Fitting a nanobody to a strand edge on a DUF6916 protein

An exposed beta strand poses an awkward chemical problem: its backbone amides and carbonyls need precisely placed partners to repay the loss of water, while small or polar side chains nearby offer little to bury. The site here, on a DUF6916 domain-containing protein from Pseudomonadota, presented such a surface.

Target sequence: MSAIPTHAELTESLGGLFTLTSQQGTAVQARLIGAPAGVPMDDDYVCYHALFELPLGVQLPQDNYRVDAPDGRAWMLFATPTRPQKNGAATLCIVIHTVKPAAQQPVESPQ

Starting nanobody (VHH): QLQLVESGGGLVQAGGSLRLSCTASGFADIMGWFRQGPGKEREFVASIFGNGRSTYYADSVKGRFTISRDNAKNTLYLQMNSLKSEDTAVYYCAALEFPAAVLLTSPSQYSYWGKGTRVTVSS

Folding the sequences together gives this model.
């Protein structure tokens, strides 16, 4: 049902160990090391990132991955390699740019 | 030493369903099903992670087979629907402890194996 993680879900899972599974069946445990806000195209949108650190010696190409959160939630997301960590660990970044939740499903009217 | 025992195999008509079970003597990070048809090499069917939700399927079974596990009972299941004659095989339960990276479809990655249960799909 949900196609993407929310920014809150990522923030709550910072430091958590996710599983990234390639379309060819390679599964890698990766740590969520960042979920910074990005610049949305306009006021109706939000933009945020998920930054994953891979184990030393592991590299993954740009591709769509099944991303499994520690709590078992899962998404199919497009990830791109970015600047490696100082210790040489590779990274993958997922950029999420979507319509604001309030614009899609307004919260219940306040009392 | 993790021990794995499969059950539920049998004879079924094409289009039918079967449910395989595999009882494990303990918990494993990743469990899966492989199968070996007549004259073929052992091939990957499906795998499931320790959280019981993260799954991976071979293309040939996607949409027809469902892998699940009950961690309280250390039991792995394979629900097989819409069976075809090509599904005729000995089905093996397998398990591994998850390293930093693993190729789920490779039998050499799995440390523990059951003896298998035979499934025959008749037309």
């Amino acid at each position: 049902m949900s196609a993407i993680p929310t920014h809150a879900e990522l923030t709550e899972s910072l430091g958590g160990l996710f599983t990234l599974t390639s379309q060819q069946g390679t599964a890698v445990q990766a740590r969520l090391i960042g979920a910074p806000a990005g610049v949305p195209m306009d006021d109706d949108y939000v933009c945020y990132h998920a930054l994953f650190e891979l184990p030393l010696g592991v590299q993954l190409p740009q591709d769509n991955y099944r991303v499994d959160a520690p709590d078992g939630r899962a998404w199919m997301l497009f990830a791109t390699p970015t600047r490696p960590q100082k210790n040489g660990a590779a990274t993958l970044c997922i950029v999420i740019h979507t319509v604001k939740p309030a614009a899609q499903q307004p919260v219940e009217s306040p009392q | 030493q993790l021990q794995l025992v499969e059950s539920g195999g049998g004879l079924v008509q094409a289009g039918g369903s079967l449910r395989l079970s595999c009882t494990a003597s303990g918990f494993a990070d990743i469990m899966g099903w492989f199968r070996q048809g007549p004259g073929k090499e052992r091939e990957f069917v499906a795998s499931i992670f320790g959280n019981g939700r993260s799954t991976y399927y071979a293309d040939s079974v996607k949409g027809r087979f469902t892998i699940s596990r009950d961690n309280a009972k250390n039991t792995l299941y394979l629900q097989m629907n819409s069976l075809k004659s090509e599904d005729t095989a000995v089905y093996y339960c397998a398990a591994l402890e998850f390293p930093a990276a693993v190729l789920l479809t490779s039998p050499s990655q799995y440390s523990y194996w059951g003896k298998g249960t035979r499934v025959t799909v008749s037309s």

All structures and outcomes were computed rather than measured, so they may be mistaken. Numbering is sequential along each chain and follows no antibody scheme. Target residues are always labelled as such, and the rest belong to the nanobody.

In the starting model, Ala100, Val102 and Leu104 formed backbone-to-backbone hydrogen bonds with target Gln29, Ala27 and Gly25, respectively. Phe49, Tyr56 and Phe98 added aromatic contacts, while Arg53 and Ser54 reached the region around target Asp68 and Gly72. Each step was made on the parent, meaning the best design so far, and compared with it.

1. V102F+S108N made predicted affinity fall sharply. Val102 had paired with the backbone of target Ala27, whereas Ser108 had no lasting contact. The variant could not be placed reliably on the target. Crowding by the phenyl ring was a plausible cause, although the replacements were not separated.

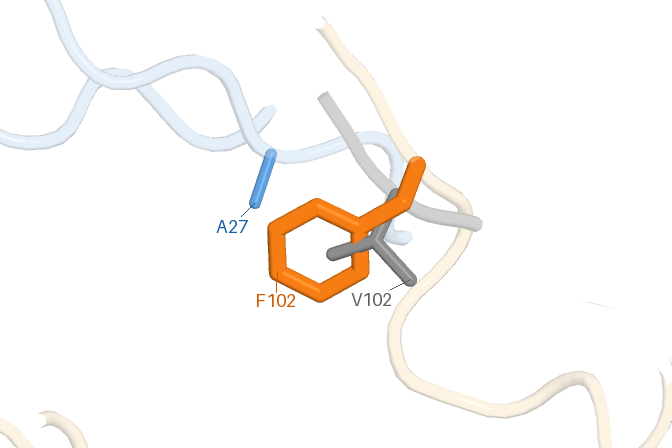
V102F beside target Ala27, with the old side chain in gray, the new one in orange and the target in blue. In every panel, a dashed line is a polar contact in that particular model; the text follows the consensus of the predictions, so the two can differ.

2. With A101V+V102H, predicted binding was greatly reduced. Ala101 had only grazed target Ala27, Val28 and Val58, and no dependable complex emerged after the change. Enlarging neighboring side chains may have kept the loop too far away for its backbone to pair.

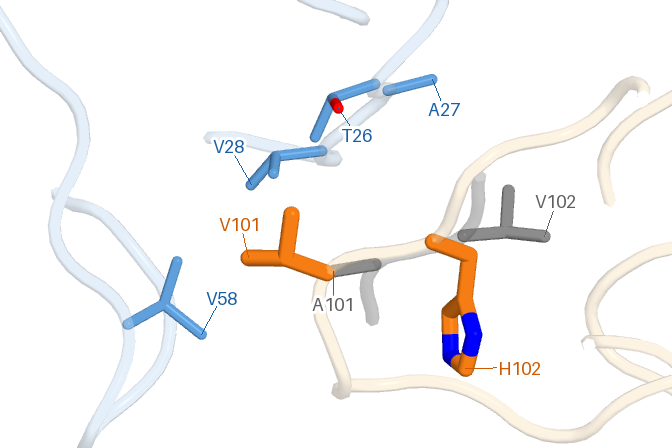
A101V+V102H with target Thr26, Ala27, Val28 and Val58.

3. V102M alone brought a steep fall in predicted affinity. The binding arrangement again became uncertain, this time attributable to position 102 itself. Methionine is hydrophobic too, so the likely missing feature was valine's compact, beta-branched shape, which suits an extended backbone.

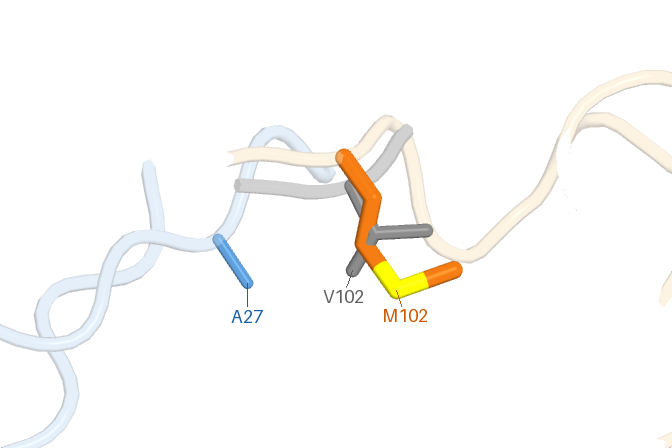
V102M next to target Ala27.

4. After G50S+A100G+V102Y+L103Y, predicted binding was much reduced. In the parent, Ala100 had touched target Pro55, Leu103 had rested on target Gly25, and Gly50 had no stable contact. No trustworthy model showed what replaced these interactions, but step 3 made the loss of Val102 the leading suspect.

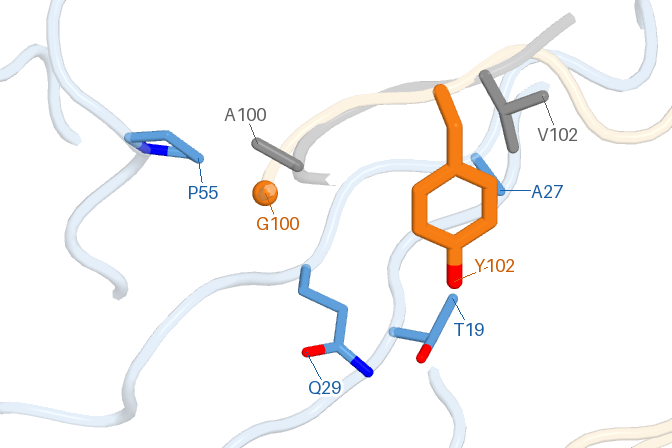
A100G+V102Y among target Thr19, Ala27, Gln29 and Pro55.

5. S54T+L96M improved predicted binding, and this variant became the parent. Thr54 kept serine's hydrogen bond to target Asp68 and also packed against that residue. Elsewhere, Arg53 gained a backbone hydrogen bond to target Arg66, and Leu104 settled against target Gly25. Position 96 made no steady contact before or after, so threonine's extra methyl group was the likelier contributor, though it was not tested alone.

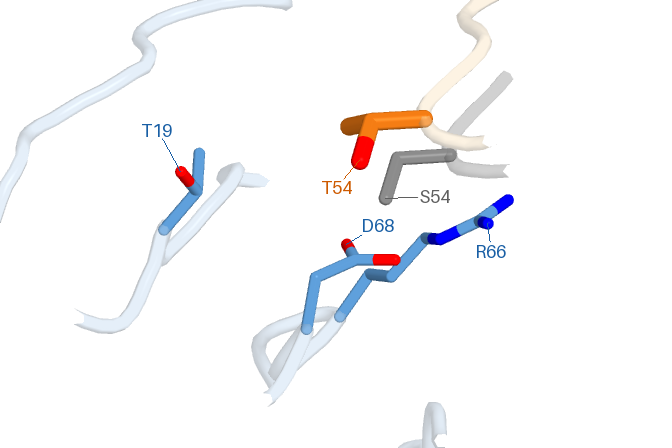
S54T with target Thr19, Arg66 and Asp68.

6. With A100G, predicted affinity rose, and glycine was carried forward. The backbone hydrogen bond to target Gln29 survived, while the contact with target Pro55 disappeared. The contacts did not explain the gain; perhaps glycine let the loop adopt a less strained shape. The same replacement had been part of step 4, which showed how a combination can hide a useful change.

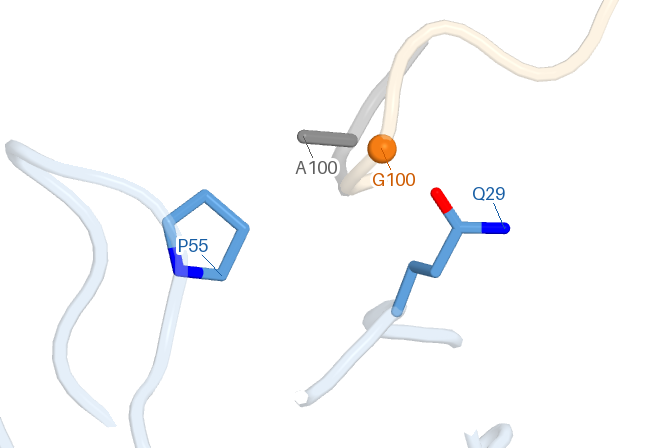
A100G near target Gln29 and Pro55.

7. S108G left predicted binding essentially unchanged, and the parent was retained. Neither serine nor glycine engaged the target consistently, as expected for a position outside the interface.

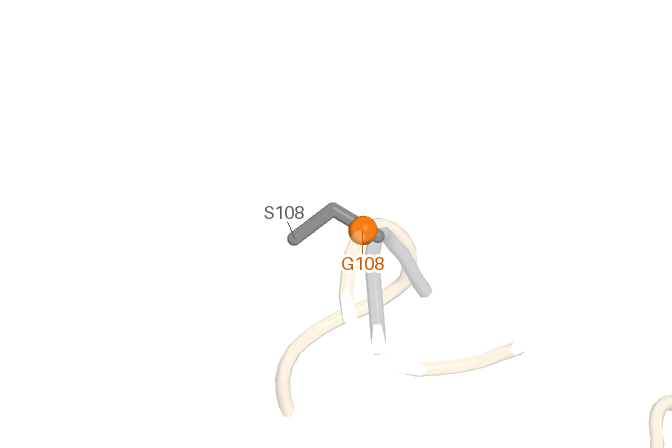
S108G, with no target residue near enough to be drawn.

8. Y56P+A101S caused predicted affinity to fall a long way. Tyr56 had lain against target Thr21 and Gly25 and hydrogen-bonded to the backbone of target Gln23 and Gly25. Proline kept only the contact with target Thr21. Arg53 also changed partners, and Thr54 lost its hydrogen bond to target Asp68. Since Ser101 touched target Val58 just as alanine had, removing the tyrosine probably did most of the damage.

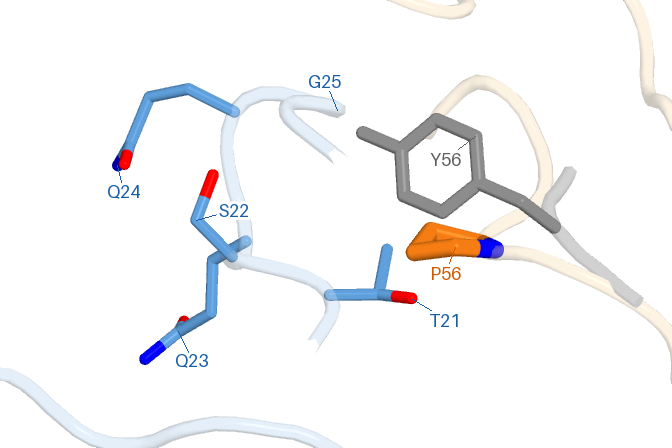
Y56P facing target Thr21 through Gly25.

9. For Y56F+L104N, predicted binding was severely reduced, and no reliable complex was obtained. Phenylalanine lacks the hydroxyl with which tyrosine can bond to the target backbone. Asparagine put a polar amide where Leu104 had covered target Gly25 and Ala27. Either change could have been responsible.

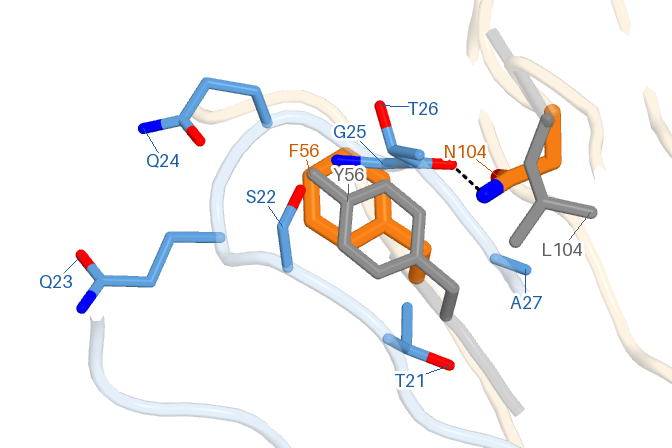
Y56F+L104N along target Thr21 through Ala27.

10. T54S+L103F produced a large fall in predicted affinity. Ser54 still touched target Asp68 but no longer hydrogen-bonded to it, and the bond between Arg53 and target Arg66 vanished. Phe103 reached target Gln24 as well as target Gly25, evidently without compensating. This fitted a preference for threonine at 54, although the new ring may have done harm of its own.

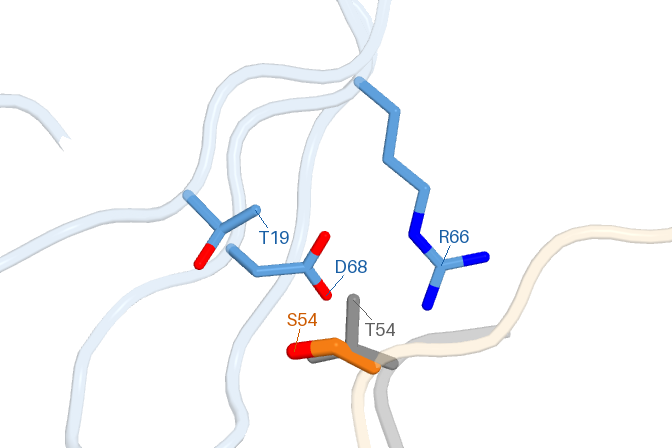
T54S beside target Thr19, Arg66 and Asp68.

11. G100Y reduced predicted binding. Tyrosine preserved the backbone bond to target Gln29 and added packing against target Pro55 and Val58, so the contacts alone would have suggested a gain. Together with step 6, this implied that backbone freedom might matter more here than covered surface.

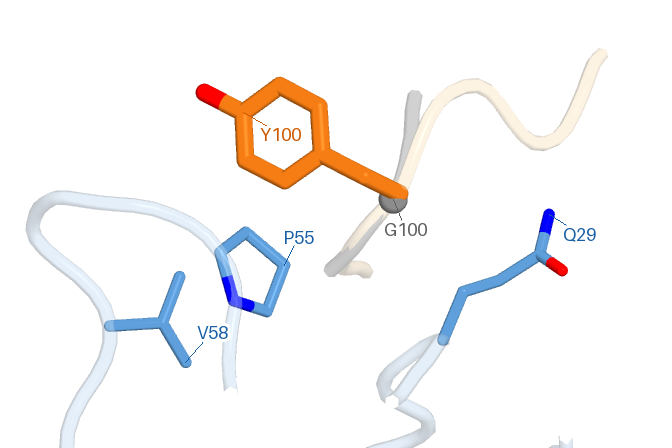
G100Y with target Gln29, Pro55 and Val58.

12. Following F49L+G100T+A101W+T105Y, predicted affinity fell. Leu49 kept the contact with target Thr19, Trp101 met target Val28 instead of target Val58, and Tyr105 lay more fully on target Gln24 and Gly25. Thr100 touched target Pro55 but gave up the backbone bond to target Gln29. Arg53, Thr54 and Tyr56 also lost hydrogen bonds, though Tyr56 found a new partner in target Thr21. The bulkier loop may have shifted the whole binder.

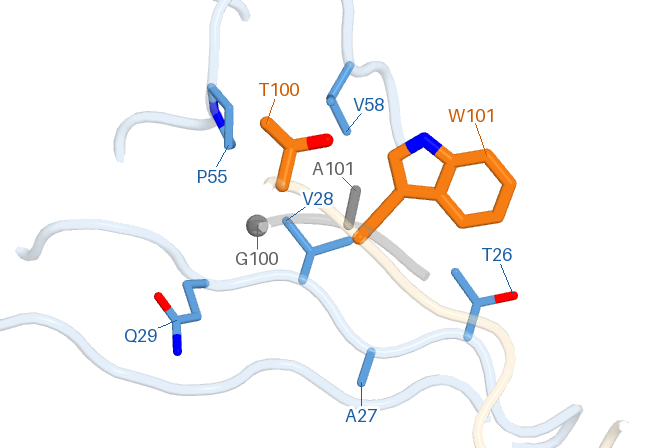
G100T+A101W near target Thr26 through Gln29, Pro55 and Val58.

13. With F98Q+L103N, predicted binding was strongly reduced. Phe98 had spanned target Ala27, Val28 and Gln29, while glutamine reached only the last of these. Asn103 merely brushed the target, and the backbone bonds of Arg53 and Gly100 were lost. A flat ring suits such a shallow surface, so its removal seemed the likelier cause, although the pair was not separated.

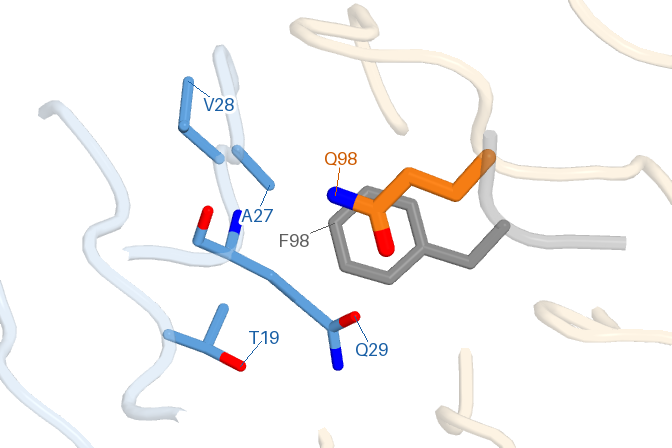
F98Q over target Thr19, Ala27, Val28 and Gln29.

14. P99R+G100A led to a fall in predicted affinity. Arg99 only skimmed target Gln29, where proline had made no steady contact. Ala100 kept the backbone bond and recovered its contact with target Pro55. The result agreed with the earlier preference for glycine, leaving arginine's effect unknown.

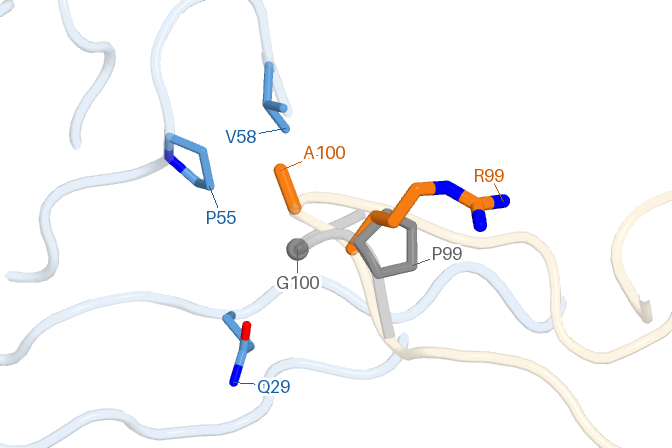
P99R+G100A with target Gln29, Pro55 and Val58.

15. L104F reduced predicted binding dramatically. The backbone bond to target Gly25 remained, and the ring extended leucine's contacts to target Thr21 and Thr26. However, Tyr56 lost its hydrogen bond to target Gly25, Arg53 its bond to target Arg66, and Thr54 its packing against target Asp68. The larger side chain apparently gained surface by displacing other parts of the interface.

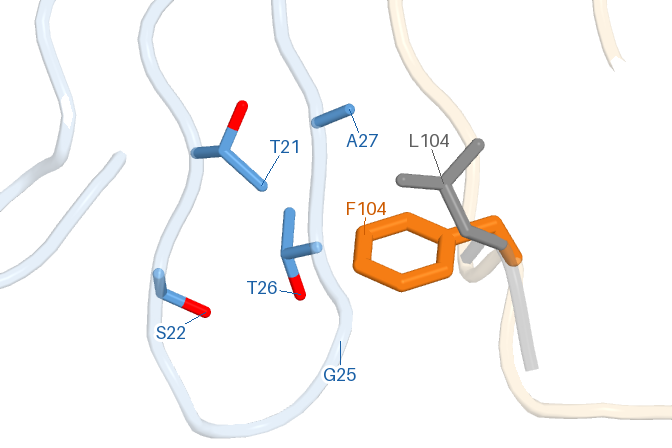
L104F among target Thr21, Ser22, Gly25, Thr26 and Ala27.

16. On making R53G+G100D+A101G+L104P, predicted affinity fell steeply, and the model gave no credible placement. Every replaced residue had been in contact with the target. Proline has no backbone NH to donate, so it may have broken the pairing with target Gly25, but stripping the side chains that touched target Gly72 and Val58 could also have contributed.

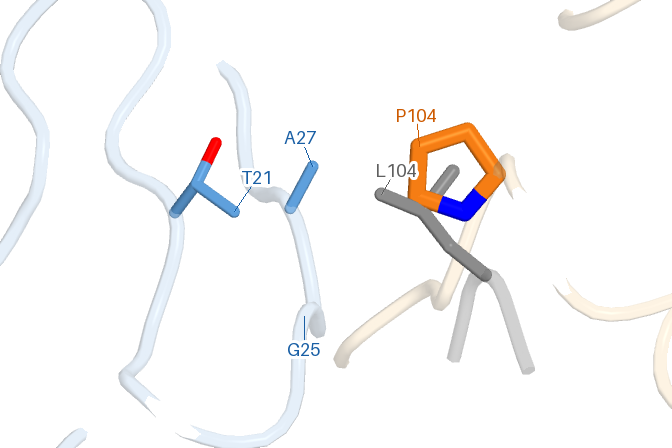
L104P beside target Thr21, Gly25 and Ala27.

17. With F49V+G50S+P99I+L103D, predicted binding was improved, and all four replacements entered the parent. Val49 let go of target Thr19, positions 50 and 99 still had no steady contact, and Asp103 only grazed target Gln24 and Gly25. Thr54 and Phe98 now packed against target Thr19, and Tyr56 against target Gln24. In exchange, Thr54 lost its packing with target Asp68, Tyr56 its bond to target Gly25, and Gly100 its bond to target Gln29. A smaller residue at 49 may have let its neighbors close in, but no single replacement could be credited.

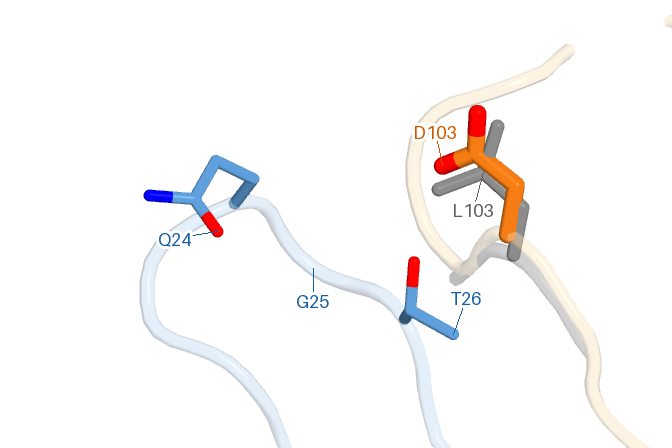
L103D near target Gln24, Gly25 and Thr26.

18. V102T made predicted affinity fall, so valine stayed. Threonine, nearly the same shape, kept the backbone bond to target Ala27. Yet Phe98 lost contact with target Thr19 and Val28, and Ala101 with target Val28. The penalty was milder than for methionine on the earlier parent, suggesting that shape preserved the pairing while a nonpolar side chain supported the surrounding packing.

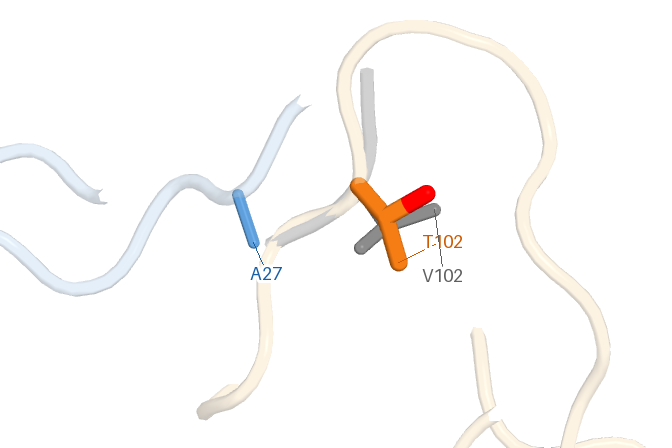
V102T beside target Ala27.

The best design came from step 17 and carried F49V+G50S+S54T+L96M+P99I+A100G+L103D. Its predicted binding was greatly improved over the start, and its interface was modelled with confidence.

Final sequence: QLQLVESGGGLVQAGGSLRLSCTASGFADIMGWFRQGPGKEREFVASIVSNGRTTYYADSVKGRFTISRDNAKNTLYLQMNSLKSEDTAVYYCAAMEFIGAVDLTSPSQYSYWGKGTRVTVSS

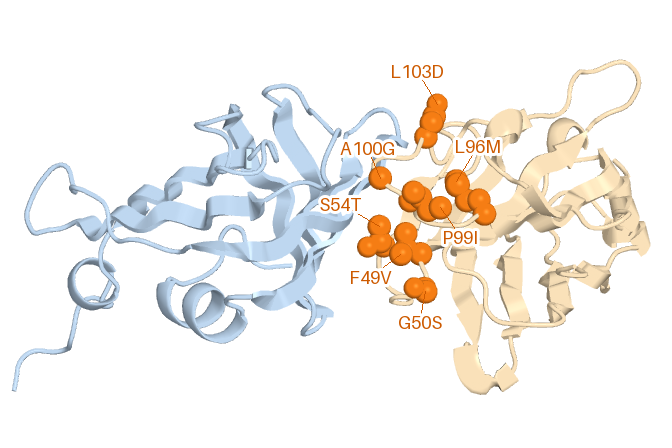
The final complex, with the target in pale blue, the nanobody in pale orange and side chains that differ from the start as orange spheres.

Overall, the predictions favored a loop that paired its backbone with target Gly25 and Ala27 through aliphatic residues of modest size, Leu104 and Val102. Around it, they favored an aromatic ring at 98 across target Thr19 and the strand edge, a tyrosine at 56 bonding to the backbone of target Gln23, and a threonine at 54 bonding to target Asp68, with Arg53 reaching target Arg66. Glycine was preferred at 100, alanine sufficed at 101, and positions 49 and 103 did not need large hydrophobic groups. The changes to avoid, by these predictions, were extra bulk at 100, 102 or 104, polarity at 102, and probably loss of the rings at 56 and 98.